# Mutating a nanobody against the hydrolase Bsph_4138

The target is Bsph_4138, a UPF0173 metal-dependent hydrolase from Lysinibacillus sphaericus. The site consists mostly of loops and mixes polar, charged, aromatic and proline residues.

Target sequence: MEISYHGHSIVKIQTNGKTILIDPFINGNGQTDLKVAEEAPDIILLTHGHNDHVGDTIELAKKKDALVIAPNELANWISWQGVKTHPMHIGGAKEFDFGKVKFTQAFHGSSYVTDTKEIIYMGMPAGILLFVEGLTIYHAGDTALFSDMKLIGERHPIDIAFLPIGDNFTMGPEDAACAVSFLQPKIVVPIHYNTFPPIEQDPQIFADLVQNSEVQILKAGEKVNCF

Starting nanobody: EVKLVESGGGLVQPGGSLRLSCAASGFFISGFITGWYRQTPGKQRDLVADISTRGTINYGDSVKGRFTISRDNTKNTVYLQMNSLKPEDTAVYYCAAELIFYVGVRYWGQGTQVTVSS

Predicted complex (target, then binder):
Amino acid sequence: MEISYHGHSIVKIQTNGKTILIDPFINGNGQTDLKVAEEAPDIILLTHGHNDHVGDTIELAKKKDALVIAPNELANWISWQGVKTHPMHIGGAKEFDFGKVKFTQAFHGSSYVTDTKEIIYMGMPAGILLFVEGLTIYHAGDTALFSDMKLIGERHPIDIAFLPIGDNFTMGPEDAACAVSFLQPKIVVPIHYNTFPPIEQDPQIFADLVQNSEVQILKAGEKVNCF
Amino acid sequence: EVKLVESGGGLVQPGGSLRLSCAASGFFISGFITGWYRQTPGKQRDLVADISTRGTINYGDSVKGRFTISRDNTKNTVYLQMNSLKPEDTAVYYCAAELIFYVGVRYWGQGTQVTVSS
């Protein structure tokens, strides 16, 4: 199993011959090493409906008839584009052939802005717990700090957490370090920073604040060191 | 530092052509709605043309069929080809970039003067 970061909020998991992409915002993402033409995921997981997370999901999914797992309203909207989806809601879990997926709370917004500047409601934003090959992976998506992160950490021993640190639209470094203390992951990877000017951030500020977890500041294309 | 730098303005006769360029630095224009606005003294900035992150193009009614917007993501540059220029096209032309998913985060260039002599 291989877990890699590809800029902004893109996480790739390669497990048992399957490729999982989380939040594949590739076109328009100056941080990513990925190219849409070269990717062919089997599964796509979406945290929420913002354009910088949905990204290239529809095009990517059509390559190999990938399953898109997303919050209910976002999943429905994607299904109307001719893509196979599995809708879920916050707090729900489901076992799949590749592993188990559970959606968690996230405190953010969820909408998609069309090319004609229409805002489409996409339901509630979510964090994702992915249980695969004996590892628990938490992708927080976009979120504020919230106290139920303690409950998430208590109920699910987290091996790897991906947490936003960009501030302005999500947690900044201080709140994200507090989130680490609630979640207690073995490894934490800062995400969702330096992609756009409003979220410029020095990830070392976050790393210096974290206690009792290993911080891995990854460049696009780098793998999580968990084995 | 975020910057948008316009070039290509100047004086031109009616019926003439100009090509404006807007070079971006400090960010990637592919993640933004990018385009051109124009302003005459005492008036608000009006949309001339923009191009979305996915390539959808919008033109102001007064420039349709005469102006063409394009974007080169590898050069981080947006262009405005202005043909069949009229005196009423005289304005300061501003390049703009707007984050599509966080409305209201918008960056402007300093502007370039276009003057169409009568």

Every complex here is a computed model, and every outcome is a prediction rather than a measurement. Residues are numbered sequentially along each chain, not by an antibody scheme, and belong to the nanobody unless marked as the target's. Each design is made from and compared with the parent, the best design so far.

## 1. p.Val105Thr

What happens when CDR3 residue Val105 trades a methyl group for a hydroxyl?

Prediction: The design scores slightly below the parent and is dropped. Valine packs against target Pro198, whereas the more polar threonine only grazes it. The pose also shifts: Thr53 replaces Thr56 as a hydrogen-bond partner of target Asp115, and Phe28 reaches target Gly28 and Asn29. The cost may therefore not be purely local.

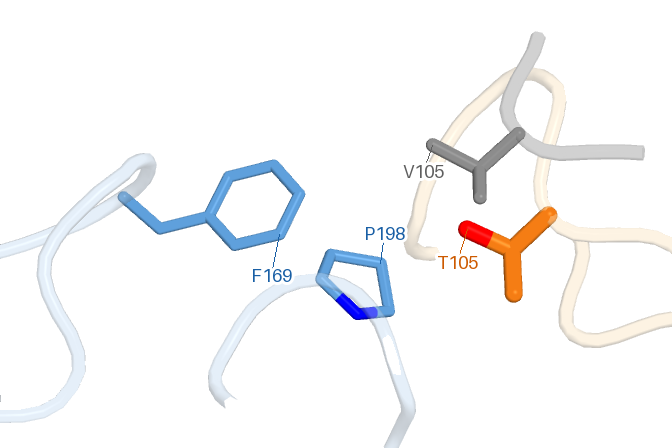
The p.Val105Thr site, with the old side chain gray, the new one orange, and target Phe169 and Pro198 blue. Dashes in these pictures mark polar contacts in a single prediction; the description keeps to bonds found in a majority of the models.

## 2. p.Arg54Asn

How does a shorter, neutral asparagine compare with arginine in CDR2?

Prediction: Predicted binding is weaker, so the parent stays. Arg54 only brushes target Gly55, Asp56, Tyr112 and Asp115. Asparagine forms a hydrogen bond to target Asp115, but Thr56 loses both its bond and its packing there, which may be a poor exchange.

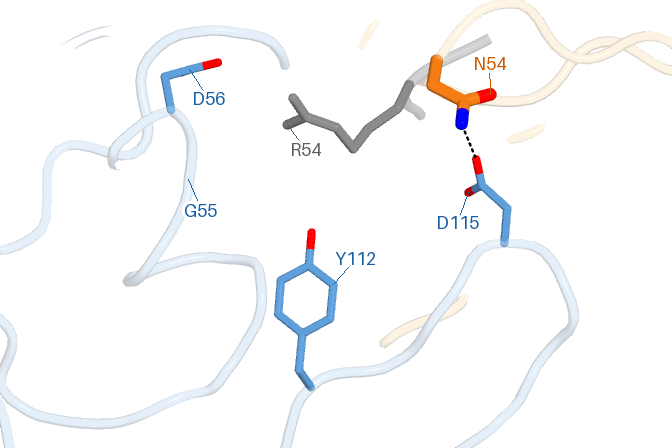
The p.Arg54Asn site with target Gly55, Asp56, Tyr112 and Asp115.

## 3. p.Ser30Gly + p.Ile100Leu + p.Phe101Pro

What follows from glycine in CDR1 together with leucine and proline in CDR3?

Prediction: Predicted binding is stronger, and this design becomes the parent. Leu100 keeps isoleucine's contact with target Val113 and adds target Asn51. Phe101 lies against target Asn51, Asp52 and Phe196, while its proline replacement meets target His50 and Asn51. Gly30, like serine, hardly reaches target Gly28. Phe28 gains packing on that glycine, and Ser52 loses its hydrogen bond to target Asp115. Proline may stiffen CDR3 in a suitable shape, but no single mutation can take the credit.

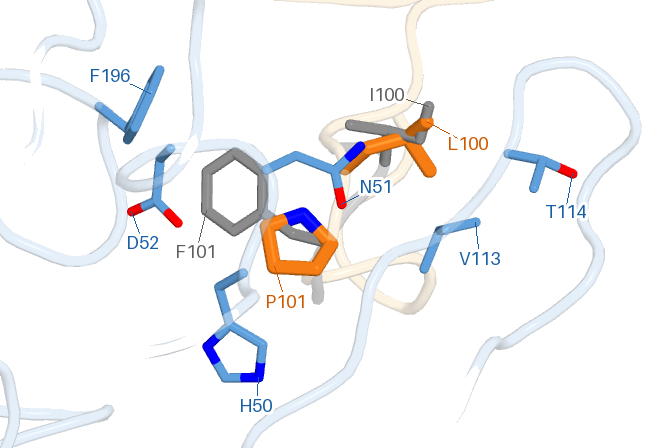
The p.Ile100Leu + p.Phe101Pro sites with target His50, Asn51, Asp52, Val113 and Phe196.

## 4. p.Thr34Met + p.Val105Thr + p.Arg106Glu

How does methionine in CDR1 fare alongside threonine and a charge reversal in CDR3?

Prediction: The design scores about level with the parent and is not kept. Neither residue at 34 has a steady target contact, and Thr105 retains the packing on target Pro198. Glu106 removes a positive charge near target Lys117 without finding a partner. Gly31 gains a backbone hydrogen bond with target Gly28 and Ser52 bonds to target Asp115, while Arg54 loses its bond to target Gly55. These changes may offset one another.

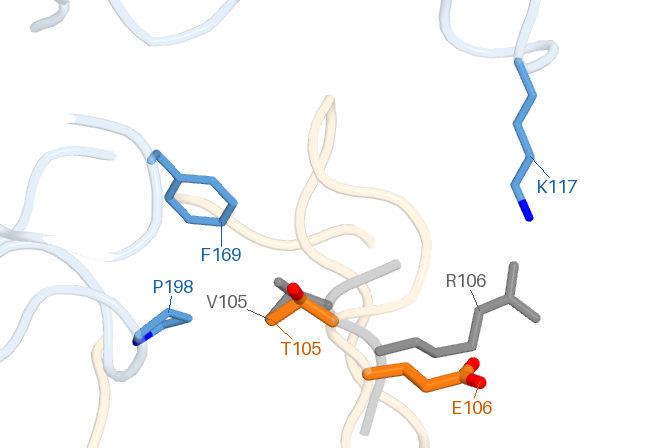
The p.Val105Thr + p.Arg106Glu sites with target Lys117, Phe169 and Pro198.

## 5. p.Thr56Lys

What does a long, positive side chain do at CDR2 position 56?

Prediction: Predicted binding is essentially unchanged, and Thr56 stays. Threonine both packs against and hydrogen-bonds to target Asp115. Lysine keeps only the packing and, despite its opposite charge, forms no salt bridge. Arg54 also lets go of the target Gly55 backbone.

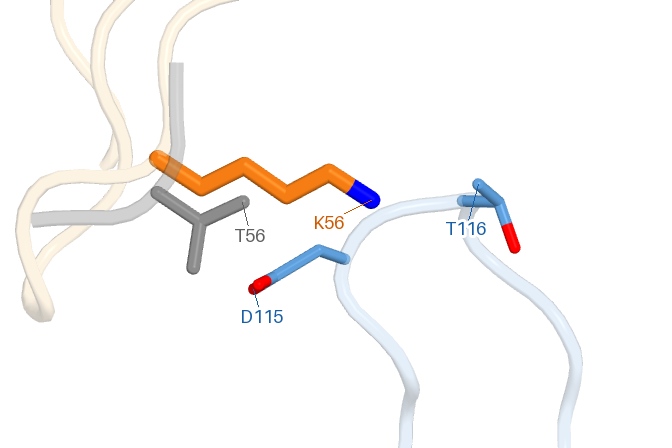
The p.Thr56Lys site with target Asp115 and Thr116.

## 6. p.Arg54His

What if histidine takes the place of Arg54 in CDR2?

Prediction: The two score about the same, so the parent stands. In this parent, Arg54 bonds to the target Gly55 backbone and forms salt bridges with target Asp56 and Glu59. Histidine makes only glancing contacts. Ser52, however, engages target Asp115 and Pro101 reaches target Val113, which may compensate.

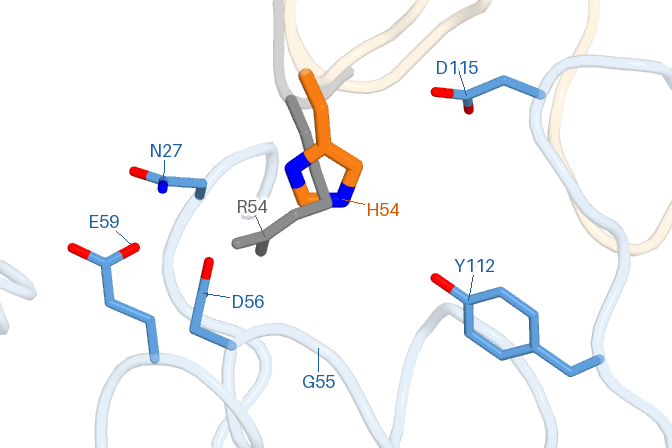
The p.Arg54His site with target Gly55, Asp56, Glu59, Tyr112 and Asp115.

## 7. p.Phe28Thr + p.Arg54His + p.Asn58Arg

How does that histidine fare with threonine in CDR1 and a new arginine in CDR2?

Prediction: This combination scores below the parent and is discarded. Phe28 spans target Gly28, Asn29 and Gly30, but threonine reaches only the last. Asn58 skims target Asp115, whereas Arg58 presses against the like-charged target Lys117. His54 again gives up arginine's polar contacts, and Phe27 leaves target Pro197, although Gly31 and Ser52 gain hydrogen bonds. Since histidine alone is neutral, the lost ring, the charge repulsion or both are the likelier causes.

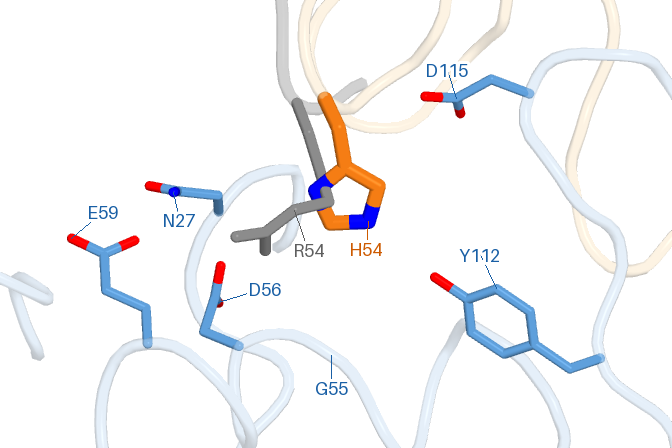
The p.Arg54His site with target Asn27, Gly55, Asp56, Glu59, Tyr112 and Asp115.

## 8. p.Tyr102Ile

What comes of exchanging an aromatic CDR3 side chain for a branched aliphatic one?

Prediction: Predicted binding weakens, and the parent is retained. Both residues pack against target Phe169, so the difference may lie elsewhere. Pro101 leaves target His50, Arg54 loses its bonds to target Gly55 and Asp56, and Glu1 approaches the like-charged target Glu200. New contacts from Phe32 and Ser52 apparently do not make up for this.

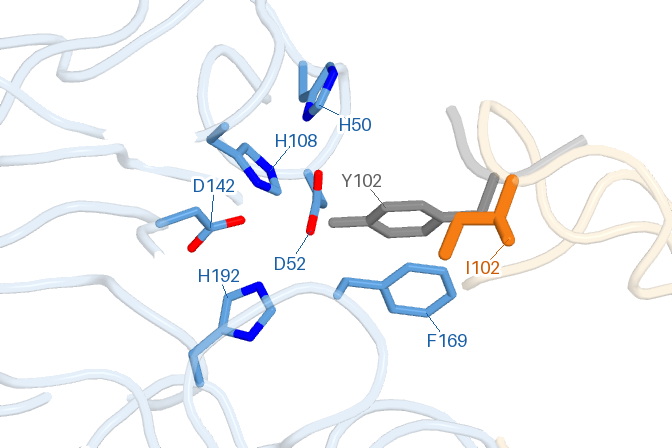
The p.Tyr102Ile site with target His50, Asp52, His108, Asp142, Phe169 and His192.

## 9. p.Val105Thr

How does this CDR3 mutation behave on its own in the current parent?

Prediction: It scores on a par with the parent, and valine stays. Threonine has nearly valine's shape and here preserves the packing on target Pro198. The contrast with design 1 suggests that its effect depends on the surrounding sequence.

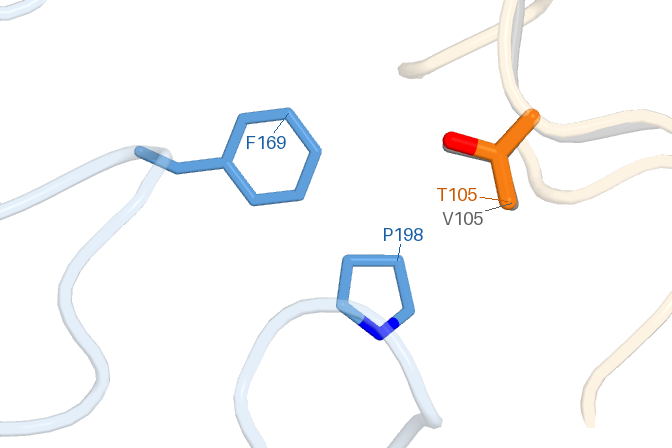
The p.Val105Thr site with target Phe169 and Pro198.

## 10. p.Pro101Gln

What happens when flexible, polar glutamine replaces the CDR3 proline?

Prediction: Predicted binding hardly moves, so proline remains. Glutamine keeps the packing on target His50 and Asn51 and adds a hydrogen bond to the latter's backbone. Phe32, Leu99 and Leu100 also gain packing. The cost of ordering a more flexible residue may cancel these gains.

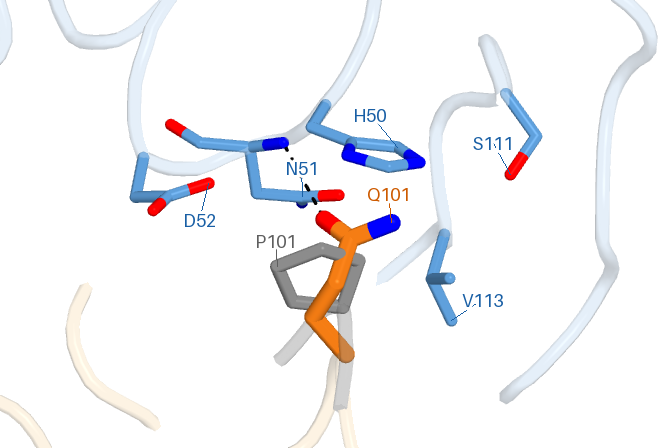
The p.Pro101Gln site with target His50, Asn51, Asp52, Ser111 and Val113.

## 11. p.Ser52Thr + p.Thr56Lys + p.Leu100Phe

What is the effect of larger side chains in both CDR2 and CDR3?

Prediction: The design roughly ties with the parent and is set aside. Thr52 loses serine's faint contact with target Asp115, and Lys56 packs there without threonine's hydrogen bond. Phe100 holds target Val113 but not Asn51. Arg54 swings from target Gly55 and Asp56 to target Tyr112 and Asp115, Pro101 leaves target His50, and Phe32 gains target Pro197. The contacts appear to be redistributed with little net effect.

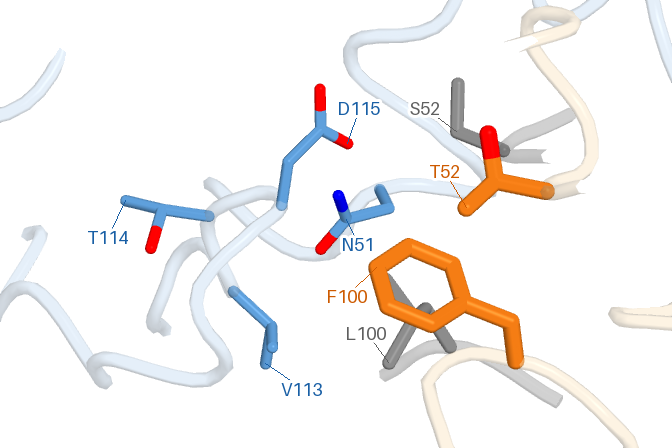
The p.Ser52Thr + p.Leu100Phe sites with target Asn51, Val113, Thr114 and Asp115.

## 12. p.Tyr102Ala

What if the side chain at CDR3 position 102 is cut to a methyl group?

Prediction: The design scores slightly above the parent and replaces it. Alanine still packs against target Phe169, and the contacts do not explain the gain. The tyrosine ring seems dispensable, but smaller is not simply better, since isoleucine scores below tyrosine. Isoleucine's branch next to the backbone may suit this loop poorly.

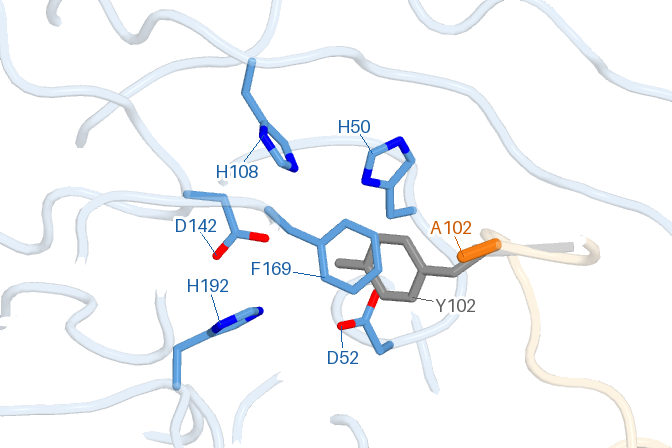
The p.Tyr102Ala site with target His50, Asp52, His108, Asp142, Phe169 and His192.

## 13. p.Glu98Ile

How does hydrophobic isoleucine compare with glutamate early in CDR3?

Prediction: Predicted binding is slightly stronger, and the mutation is carried forward. Glu98 forms a salt bridge with target Lys117, while isoleucine has no lasting target contact. Asp50 in CDR2 takes over the bridge, Arg106 no longer sits close to that lysine, and Phe32 gains packing on target Pro197. The benefit is therefore probably indirect.

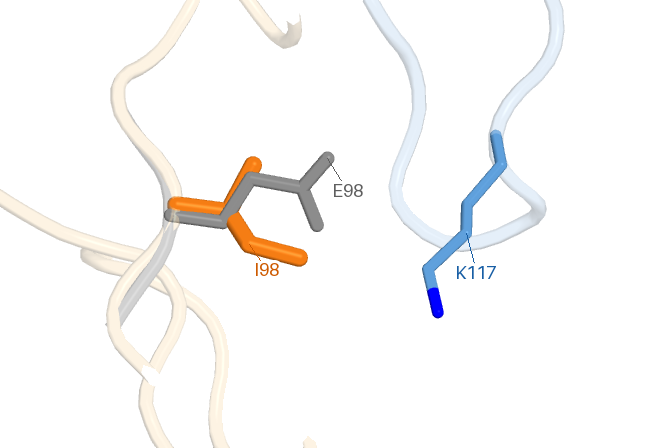
The p.Glu98Ile site with target Lys117.

## 14. p.Phe28Arg + p.Pro101His + p.Ala102Leu

What results from arginine in CDR1 combined with histidine and leucine in CDR3?

Prediction: The design scores far below the parent and is dropped. In the parent, Phe28 covers target Gly28 through Gly30, Pro101 meets target His50, and Ala102 meets target Phe169. The mutant cannot be placed reliably on the target, so its contacts are unknown. Losing the CDR1 ring or reshaping CDR3 could be responsible, but the effects cannot be separated.

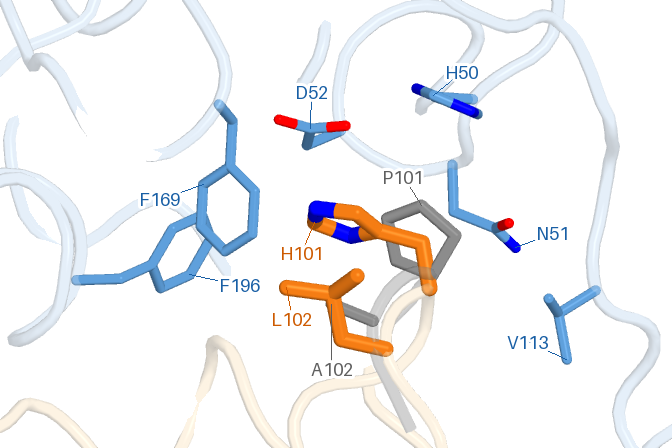
The p.Pro101His + p.Ala102Leu sites with target His50, Asn51, Asp52, Val113, Phe169 and Phe196.

## The final design

Design 13 is the best overall, carrying p.Ser30Gly + p.Glu98Ile + p.Ile100Leu + p.Phe101Pro + p.Tyr102Ala. It scores far above the starting nanobody, and its interface is modelled with moderate confidence.

Final nanobody: EVKLVESGGGLVQPGGSLRLSCAASGFFIGGFITGWYRQTPGKQRDLVADISTRGTINYGDSVKGRFTISRDNTKNTVYLQMNSLKPEDTAVYYCAAILLPAVGVRYWGQGTQVTVSS

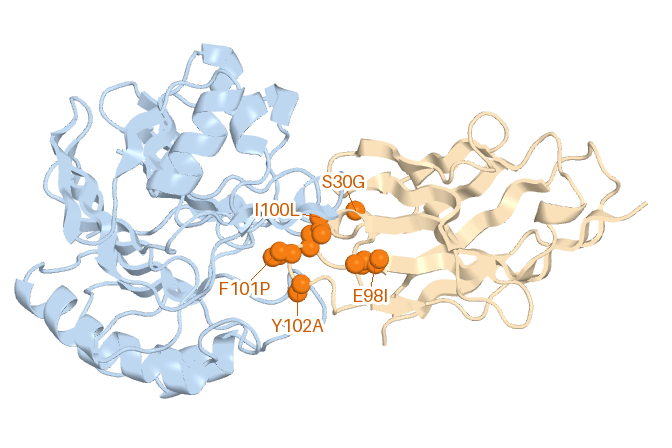
The whole final complex, with the target pale blue, the nanobody pale orange, and side chains that differ from the start as orange spheres.

## What this target wants from a binder

The predictions favor nonpolar packing across target Phe196, Pro197 and Pro198, supplied by Val2, Phe27, Phe32, Leu99, Val105 and Tyr107. They also lean toward an aromatic ring at 28 over target Gly28 through Gly30, although it is only ever replaced alongside other mutations.

In CDR3, the favored combination is Leu100 against target Asn51 and Val113, Pro101 against target His50, and a small Ala102 against target Phe169. Glutamine is tolerated at 101, and a nonpolar residue at 98 is slightly preferred to glutamate.

CDR2 supplies the polar contacts: an acid at 50 for target Lys117, hydroxyls at 52 and 56 for target Asp115, and arginine at 54 for target Gly55 and Asp56. Histidine at 54 or lysine at 56 makes little predicted difference.

The predictions disfavor isoleucine at 102 and, in the starting sequence, asparagine at 54. With less certainty, they also argue against placing a positive charge beside target Lys117, or removing the Phe28 ring while enlarging both 101 and 102.